The surface this nanobody covered was a patch of aromatic and aliphatic side chains, running from a helix onto neighbouring strands and edged by lysines. It belonged to a bacterial RelE/ParE family toxin from a type II toxin-antitoxin system. All structures and outcomes here were computed predictions, untested by experiment.

The target sequence: MPLNYLKSYDRLFRKLTSPQQENAVKAIDALIEFINTGKKPQGLGLKKVRSDYWEIRLSVKNRIIFEFKSDIINFAFVGSHNEVKKFLKGKD

The starting nanobody: QLQLVESGGGLVQAGGSMRLSCAASRNIDDYAMGWHRQAPGKQRELVAKIVVEITDYADSVKGRFTISRDNTKNTVYLQMNSLKVEDTAVYYCAALPYDSSDAYWGQGTQVTVSS

Backbone model:
């Protein structure tokens, strides 16, 4: 299954602290494991938030947003709950 | 709360086809859906799944089985073609809410493939 990391995601990822970056990698790995095996790891927090947009939990305060379209996962955003809300509002 | 009812199982000759249905008691948009099977004396194994609208299959059934869902009918299907004796098992429908770790299971339907 193809994964893309959009420029918007890469820019925001670089601003994360090293522990936050490690957690983002782990969260993405957990998502891919769930998709590949059907075994959902604890704390994934996967939910659909718009027609083509999905959310997983990075931490208590932070989320990762991906778009799923045409059989491709596009990681689009990572940030706080309020920043995610603003990002998704632009997608209405 | 979610109830799943499988149907469509039975006896079929090797090389034949069969379609299983799984009717859900309510909307399934927010669930990962799957089919599992359990042969006598074996552990239950995942056969096919839909997660984040992505379908995937166990290697033993790839190219022969197709999972699909019709959310307007709250129903998931398993089309099984080119059936083999080793496909003999009880087939279970499973639904896993995206926001929960607990899956809901149907009661199962027997598929028996004779040579």
């Amino acid at each position: 299954m193809p994964l893309n990391y959009l420029k918007s995601y890469d820019r925001l990822f670089r601003k994360l602290t090293s522990p936050q970056q490690e957690n983002a990698v782990k969260a993405i790995d957990a998502l891919i494991e769930f998709i590949n095996t059907g075994k959902k790891p604890q704390g994934l927090g996967l939910k659909k938030v718009r027609s083509d947009y999905w959310e997983i939990r990075l931490s208590v305060k932070n989320r990762i947003i991906f778009e799923f379209k045409s059989d491709i996962i596009n990681f689009a955003f990572v940030g706080s709950h309020n920043e995610v809300k603003k990002f998704l509002k632009g997608k209405d | 709360q979610l109830q799943l009812v499988e149907s469509g199982g039975g006896l079929v000759q090797a090389g034949g086809s069969m379609r299983l249905s799984c009717a859900a008691s309510r909307n399934i948009d927010d669930y990962a859906m799957g089919w599992h099977r359990q042969a006598p004396g074996k552990q239950r194994e995942l056969v096919a799944k839909i997660v984040v609208e992505i379908t995937d299959y166990a290697d033993s059934v790839k190219g022969r089985f197709t999972i699909s869902r019709d959310n307007t009918k709250n129903t998931v299907y398993l089309q099984m073609n080119s059936l083999k004796v080793e496909d003999t098992a009880v087939y279970y429908c499973a639904a896993l809410p995206y926001d929960s770790s607990d899956a809901y299971w149907g009661q199962g339907t027997q598929v028996t493939v004779s040579s």

Numbering ran sequentially along each chain, with no antibody scheme. In the binder's CDR2, V51, V52 and I54 covered the hydrophobic patch, while E53 formed a salt bridge with target K48. CDR3 lay against target F34 and K40. This design was the first incumbent, the best so far, on which mutants were built.

The first mutant combined V to I at position 52 with I to F at position 54, and was predicted to be tolerated. The larger F54 reached target I73, but I52 lost target L46. Binder E53 also gave up its salt bridge and approached the like-charged target D71. Gains and losses may have cancelled, and the incumbent stayed.

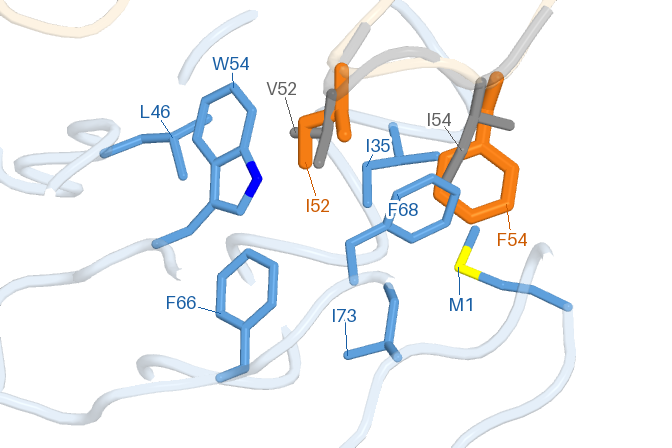
V to I at 52 and I to F at 54 near target I35, L46 and I73, with old side chains gray, new ones orange and target residues blue. Throughout, dashed lines are the polar contacts of just the one model drawn; the discussion ignores those that don't recur across predictions.

Pairing I to F at position 54 with A to T at position 103 left predicted binding about level. The ring again added target I73, and the salt bridge again disappeared. Neither residue at 103, in CDR3, steadily touched the target. Nothing was kept.

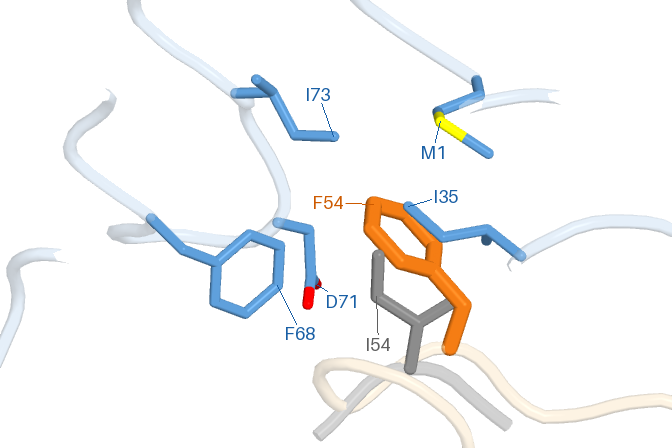
I to F at 54 near target M1, I35, F68 and I73.

With Y to F at position 98 and S to Q at position 100, the modelled interaction got weaker. Both original CDR3 residues had hydrogen-bonded through their backbones to target K40, and the tyrosine had rested against target F34, L46 and W54. The mutant could not be placed reliably, so the missing hydroxyl and longer glutamine both remained suspects.

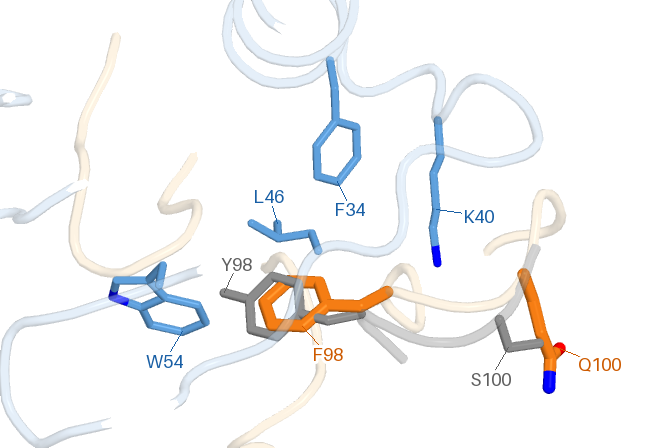
Y to F at 98 and S to Q at 100 near target F34 and K40.

Next came V to G at position 52 and D to S at position 99, a large predicted loss. The valine had nestled among target I35, L46, W54, F66 and F68, whereas binder D99 only grazed the target. No dependable pose emerged, plausibly because glycine left that hydrophobic surface uncovered.

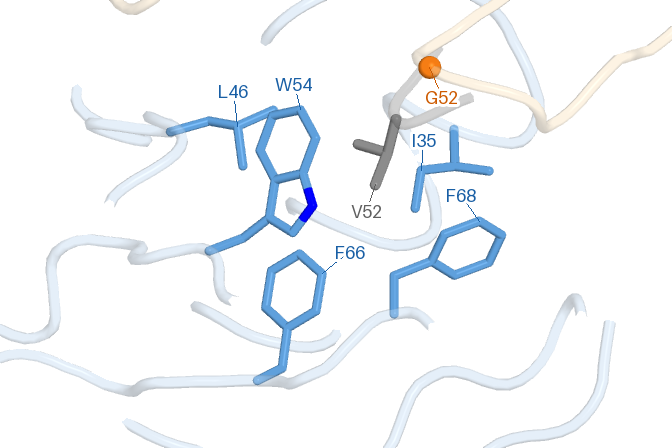
V to G at 52, overlaid on the earlier pose, near target I35, W54 and F66.

A to V at position 32, in CDR1, with L to F at position 96, in CDR3, was expected to reduce affinity. The leucine had leaned on target F34, which the alanine just brushed. Two larger side chains might have crowded that ring, though the mutant's placement was uncertain.

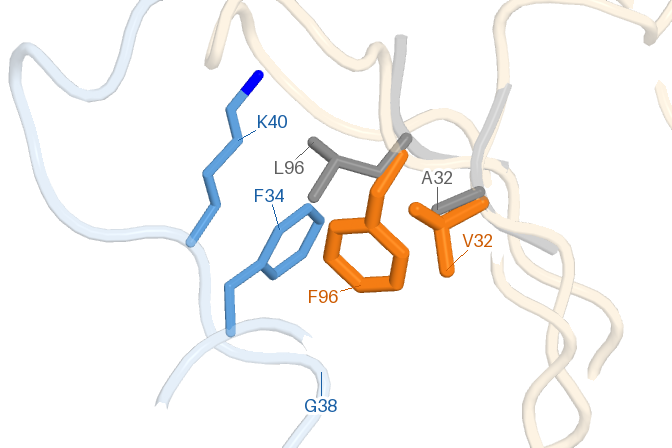
L to F at 96 and A to V at 32, overlaid on the earlier pose, near target F34.

The mutant carrying S to V at position 100 and S to L at position 101 was predicted to bind worse. Both serines had sat by target K40, the first making a backbone hydrogen bond. Greasy side chains may have suited this charged edge poorly, but there was no trustworthy pose to confirm it.

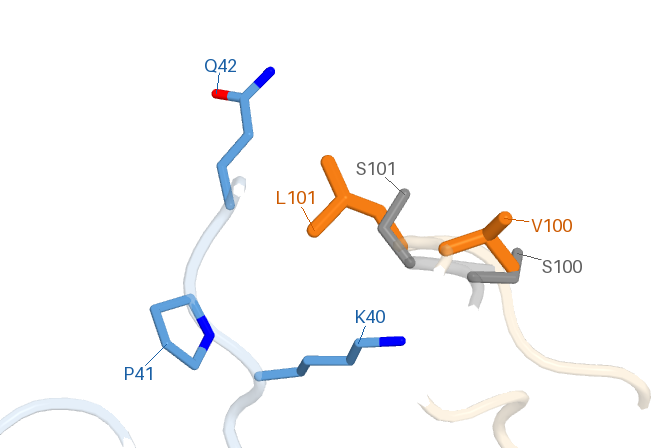
S to V at 100 and S to L at 101 near target K40, P41 and Q42.

D to N at position 30, together with I to F at position 54, was predicted to be advantageous. In CDR1, the aspartate had made no steady contact, but the neutral asparagine lay against target K47 and hydrogen-bonded to the backbone of target K48. Binder F54 again reached target I73. Since that ring had brought no gain in earlier pairings, asparagine seemed the likelier contributor, though it was not tested alone. Both replacements entered the incumbent.

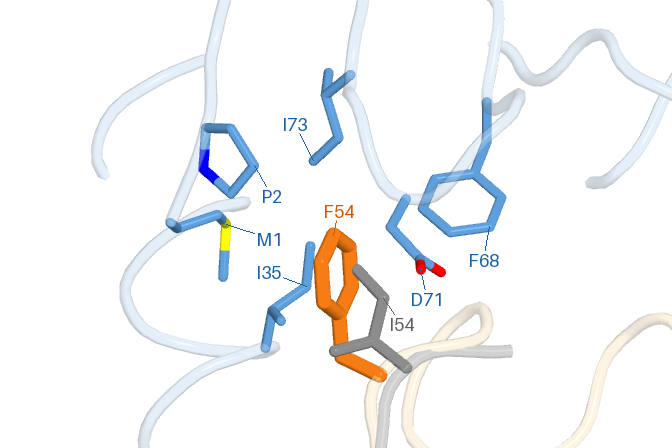
I to F at 54 beside target M1, I35, F68 and I73.

On this background, V to T at position 51 and S to G at position 101 were predicted to be severely damaging. The valine had contacted target F34 and I35, while the serine only skimmed target K40. With the pose unresolved, a hydroxyl against hydrophobic surface and a floppier CDR3 were both possible causes.

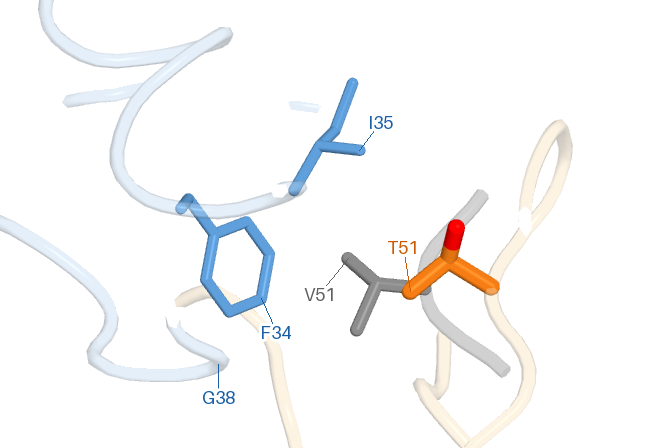
V to T at 51, overlaid on the earlier pose, near target F34, I35 and G38.

The modelled interaction got much weaker with K to S at position 49 and V to Y at position 52. The CDR2 lysine had lightly touched target I35 through G38, and the valine had fitted among target I35, L46, W54 and F66. A rigid tyrosine ring may have been hard to accommodate there, although no convincing pose was found.

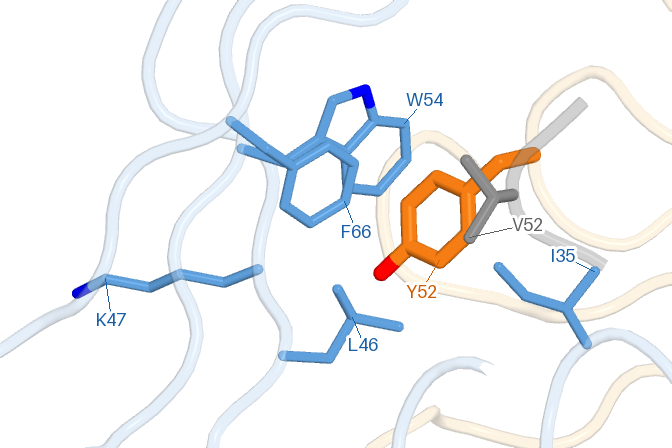
V to Y at 52, overlaid on the earlier pose, near target L46, W54 and F66.

V to T at position 52 with P to A at position 97 brought a steep predicted loss. Threonine kept valine's shape but introduced polarity at the hydrophobic patch. The proline, hardly touching target K40, might have braced CDR3. Either could have mattered, and the mutant's placement remained doubtful.

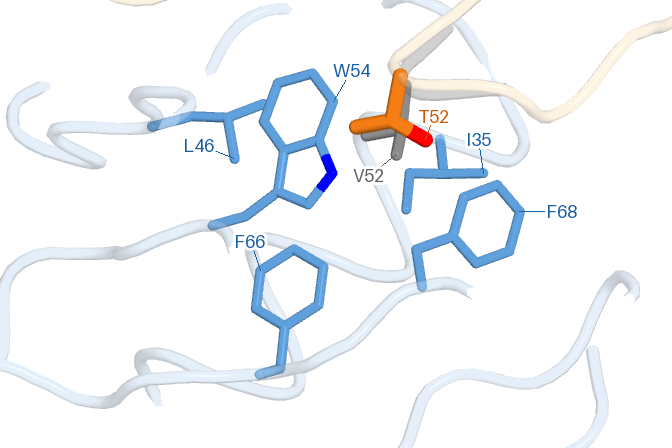
V to T at 52 near target I35, L46, W54 and F66.

V to R at position 52 and D to S at position 56 were predicted to be tolerated. The pose shifted, with arginine lying against target F34 instead of valine's partners, which perhaps spared it from burying its charge. Binder E53 gained target W54, binder N30 lost its contacts, and position 56 no longer brushed target N36. The incumbent remained.

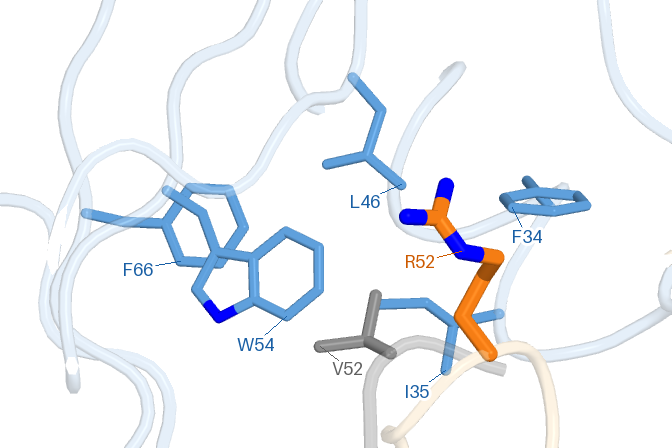
V to R at 52 near target F34, I35 and W54.

Expected affinity hardly moved with F to N at position 54 and D to E at position 56. Asparagine gave up target F68 and I73 but hydrogen-bonded to the backbone of target I35, possibly an even trade. Binder V52 regained target F68, and the glutamate found no steady partner. Neither replacement was carried forward.

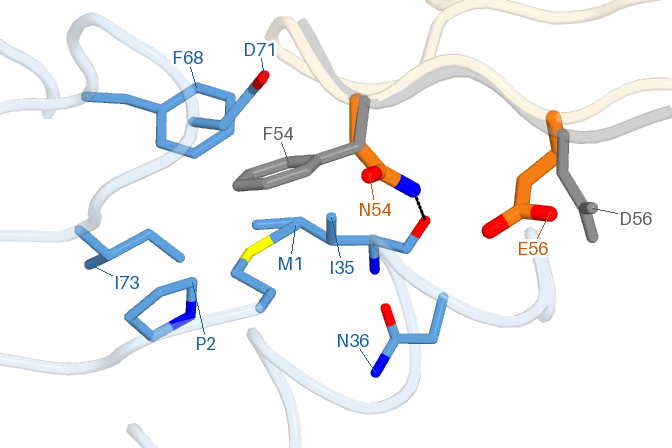
F to N at 54 and D to E at 56 near target I35, N36 and F68.

A mutant with V to L at position 52 and E to M at position 53 was predicted to bind far worse. The valine had occupied the hydrophobic patch, and the glutamate had touched target F68. Without a reliable pose the cause was unclear, but extra hydrophobic bulk was evidently not enough.

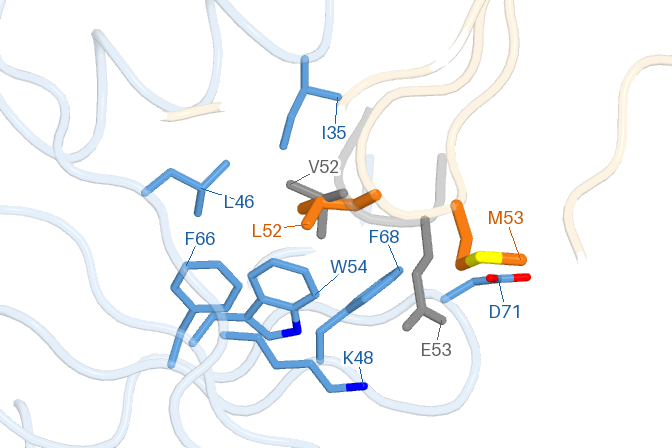
V to L at 52 and E to M at 53 near target K48, W54 and F68.

In CDR1, D to S at position 29 and N to D at position 30 were expected to reduce affinity sharply. Binder D29 had rested against target K48, and binder N30 had bonded to that lysine's backbone. The mutant, which had no clear pose, lacked both the charge at 29 and the amide at 30, and either may have counted.

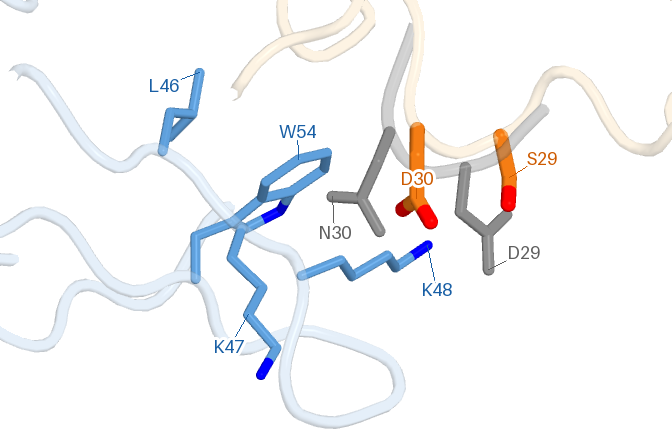
D to S at 29 and N to D at 30 near target K47 and K48.

K to S at position 49 with V to F at position 51 was predicted to be highly damaging. Serine shortened the reach toward target N36, and phenylalanine may have overfilled valine's place against target F34 and I35. The complex was too uncertain to tell these effects apart.

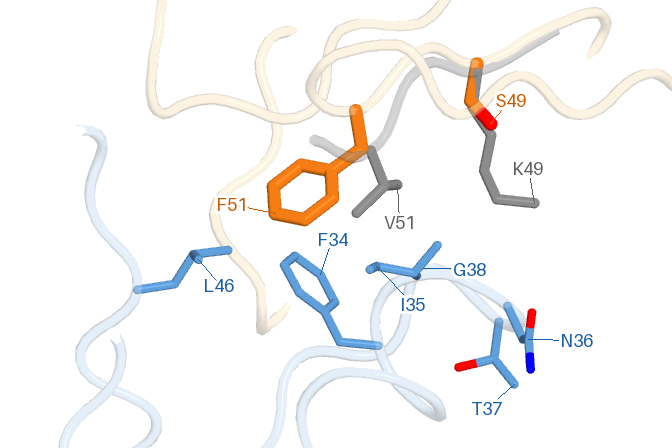
K to S at 49 and V to F at 51, overlaid on the earlier pose, near target F34 through G38.

D to M at position 56 and A to S at position 103 gave a predicted gain. Where aspartate had merely grazed target N36, methionine lay along target N36, T37 and G38, and binder K49 gained a hydrogen bond to the backbone of that glycine. Position 103 still had no steady contact, so the flexible, uncharged methionine was the more plausible explanation. This mutant became the incumbent.

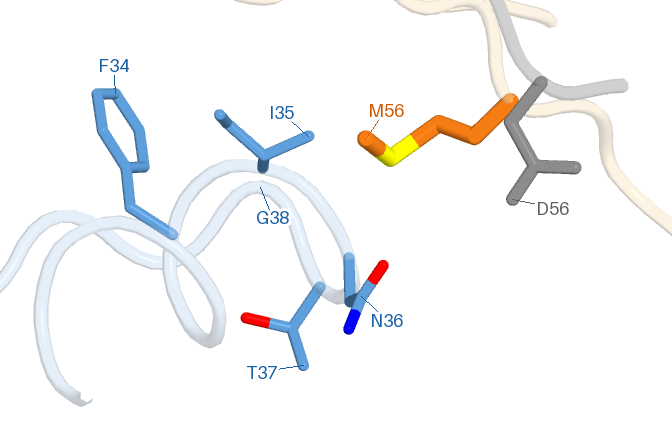
D to M at 56 near target N36, T37 and G38.

With N to D at position 30 and M to D at position 56, the modelled interaction became far weaker. Position 30 lost target K47 and its bond to the target K48 backbone, and binder D29 lost a salt bridge to K48. Position 56 kept only a glancing contact with target N36. Both sites seemed to prefer their uncharged residues, though their shares could not be separated.

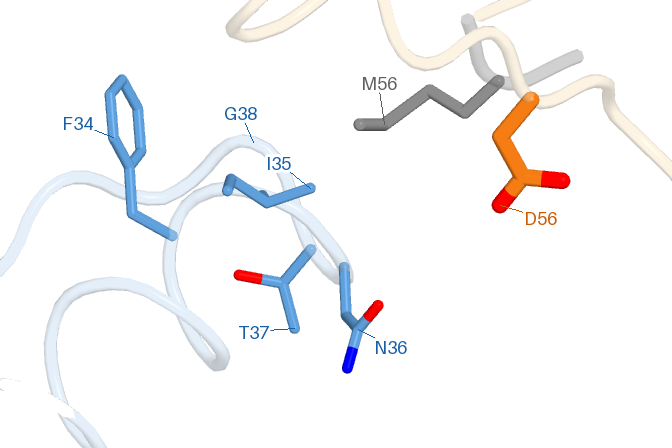
M to D at 56 near target N36, T37 and G38.

Y to M at position 57, in CDR2, and D to S at position 99 were expected to enhance affinity. Neither new residue steadily touched the target, and of the old pair only the aspartate had brushed it, at K40, so direct contacts did not explain the result. The pose shifted, however: binder K49 bonded to the backbone of target N36, binder V51 reached target G38, and binder V52 met target F34. Meanwhile CDR1 lost its salt bridge and hydrogen bond to target K48. Both replacements were kept.

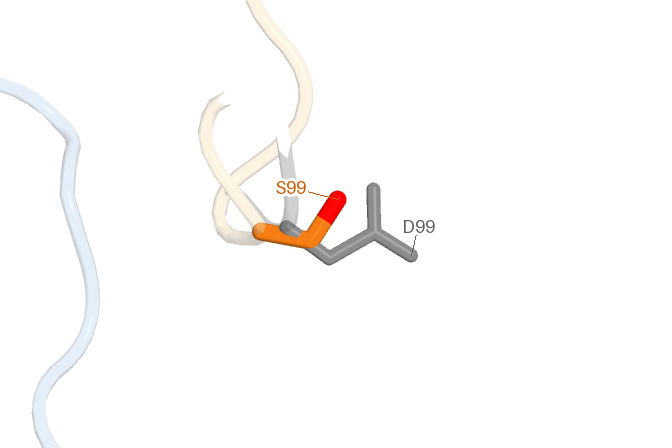
D to S at 99, with the old binder overlaid on the new pose and no target residue near enough to draw.

P to T at position 97 and Y to R at position 98 produced a large predicted loss. The proline had skimmed target G38, while the tyrosine had lain against target F34 and shared a backbone hydrogen bond with target K40. No credible pose remained. Losing the ring, bringing positive charge near a lysine or loosening the loop could each have contributed.

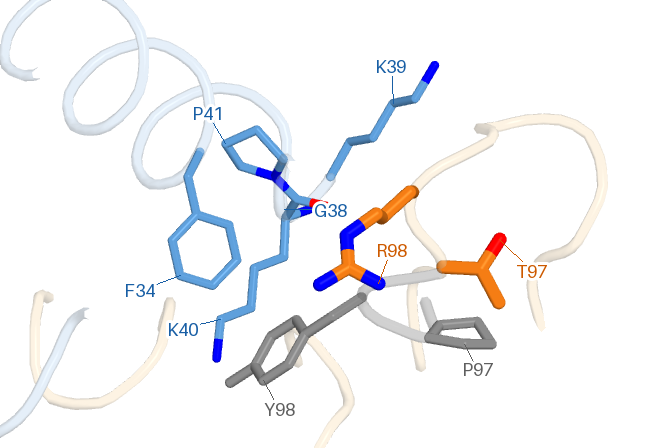
P to T at 97 and Y to R at 98, overlaid on the earlier pose, near target F34 and K40.

The best design overall therefore carried N30, F54, M56, M57, S99 and S103. Its interface was confidently modelled, and it was predicted to bind far better than the start.

Its sequence: QLQLVESGGGLVQAGGSMRLSCAASRNIDNYAMGWHRQAPGKQRELVAKIVVEFTMMADSVKGRFTISRDNTKNTVYLQMNSLKVEDTAVYYCAALPYSSSDSYWGQGTQVTVSS

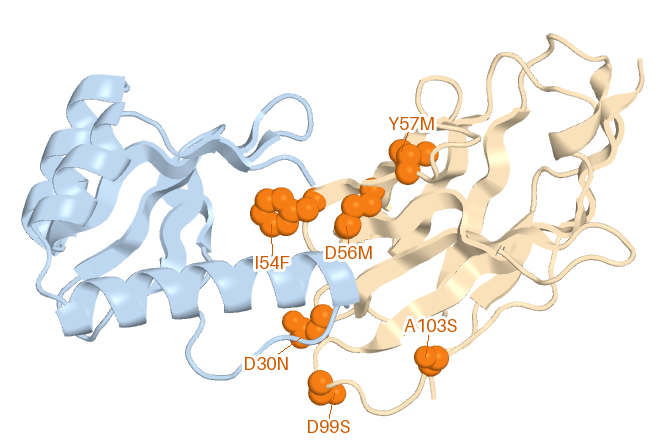
The final complex, with the target pale blue, the binder pale orange and side chains differing from the start as orange spheres.

What, then, did this target want? The predictions favored a largely hydrophobic CDR2 over target F34, I35, W54, F66 and F68, with compact valines at binder positions 51 and 52 and phenylalanine at 54, where a hydrogen-bonding asparagine was also tolerated. Polar anchors surrounded these: binder K49 to the target N36 backbone, binder E53 to target K48, and binder T55 to target D71. In CDR3 they favored keeping P97 and Y98, with the ring on target F34 and the backbone paired with target K40. They also leaned toward asparagine at 30 and methionine at 56 over aspartates, and toward M57 with S99 despite no steady contact from either.

The predictions disfavored mutants with threonine or phenylalanine at 51, serine at 49, added bulk at 32 and 96, or greasy residues at 100 and 101. At 52, glycine, threonine, leucine and tyrosine all accompanied large predicted losses, while isoleucine was tolerated, as was arginine in a shifted pose. Because replacements always came in pairs, each single-position preference remained an inference.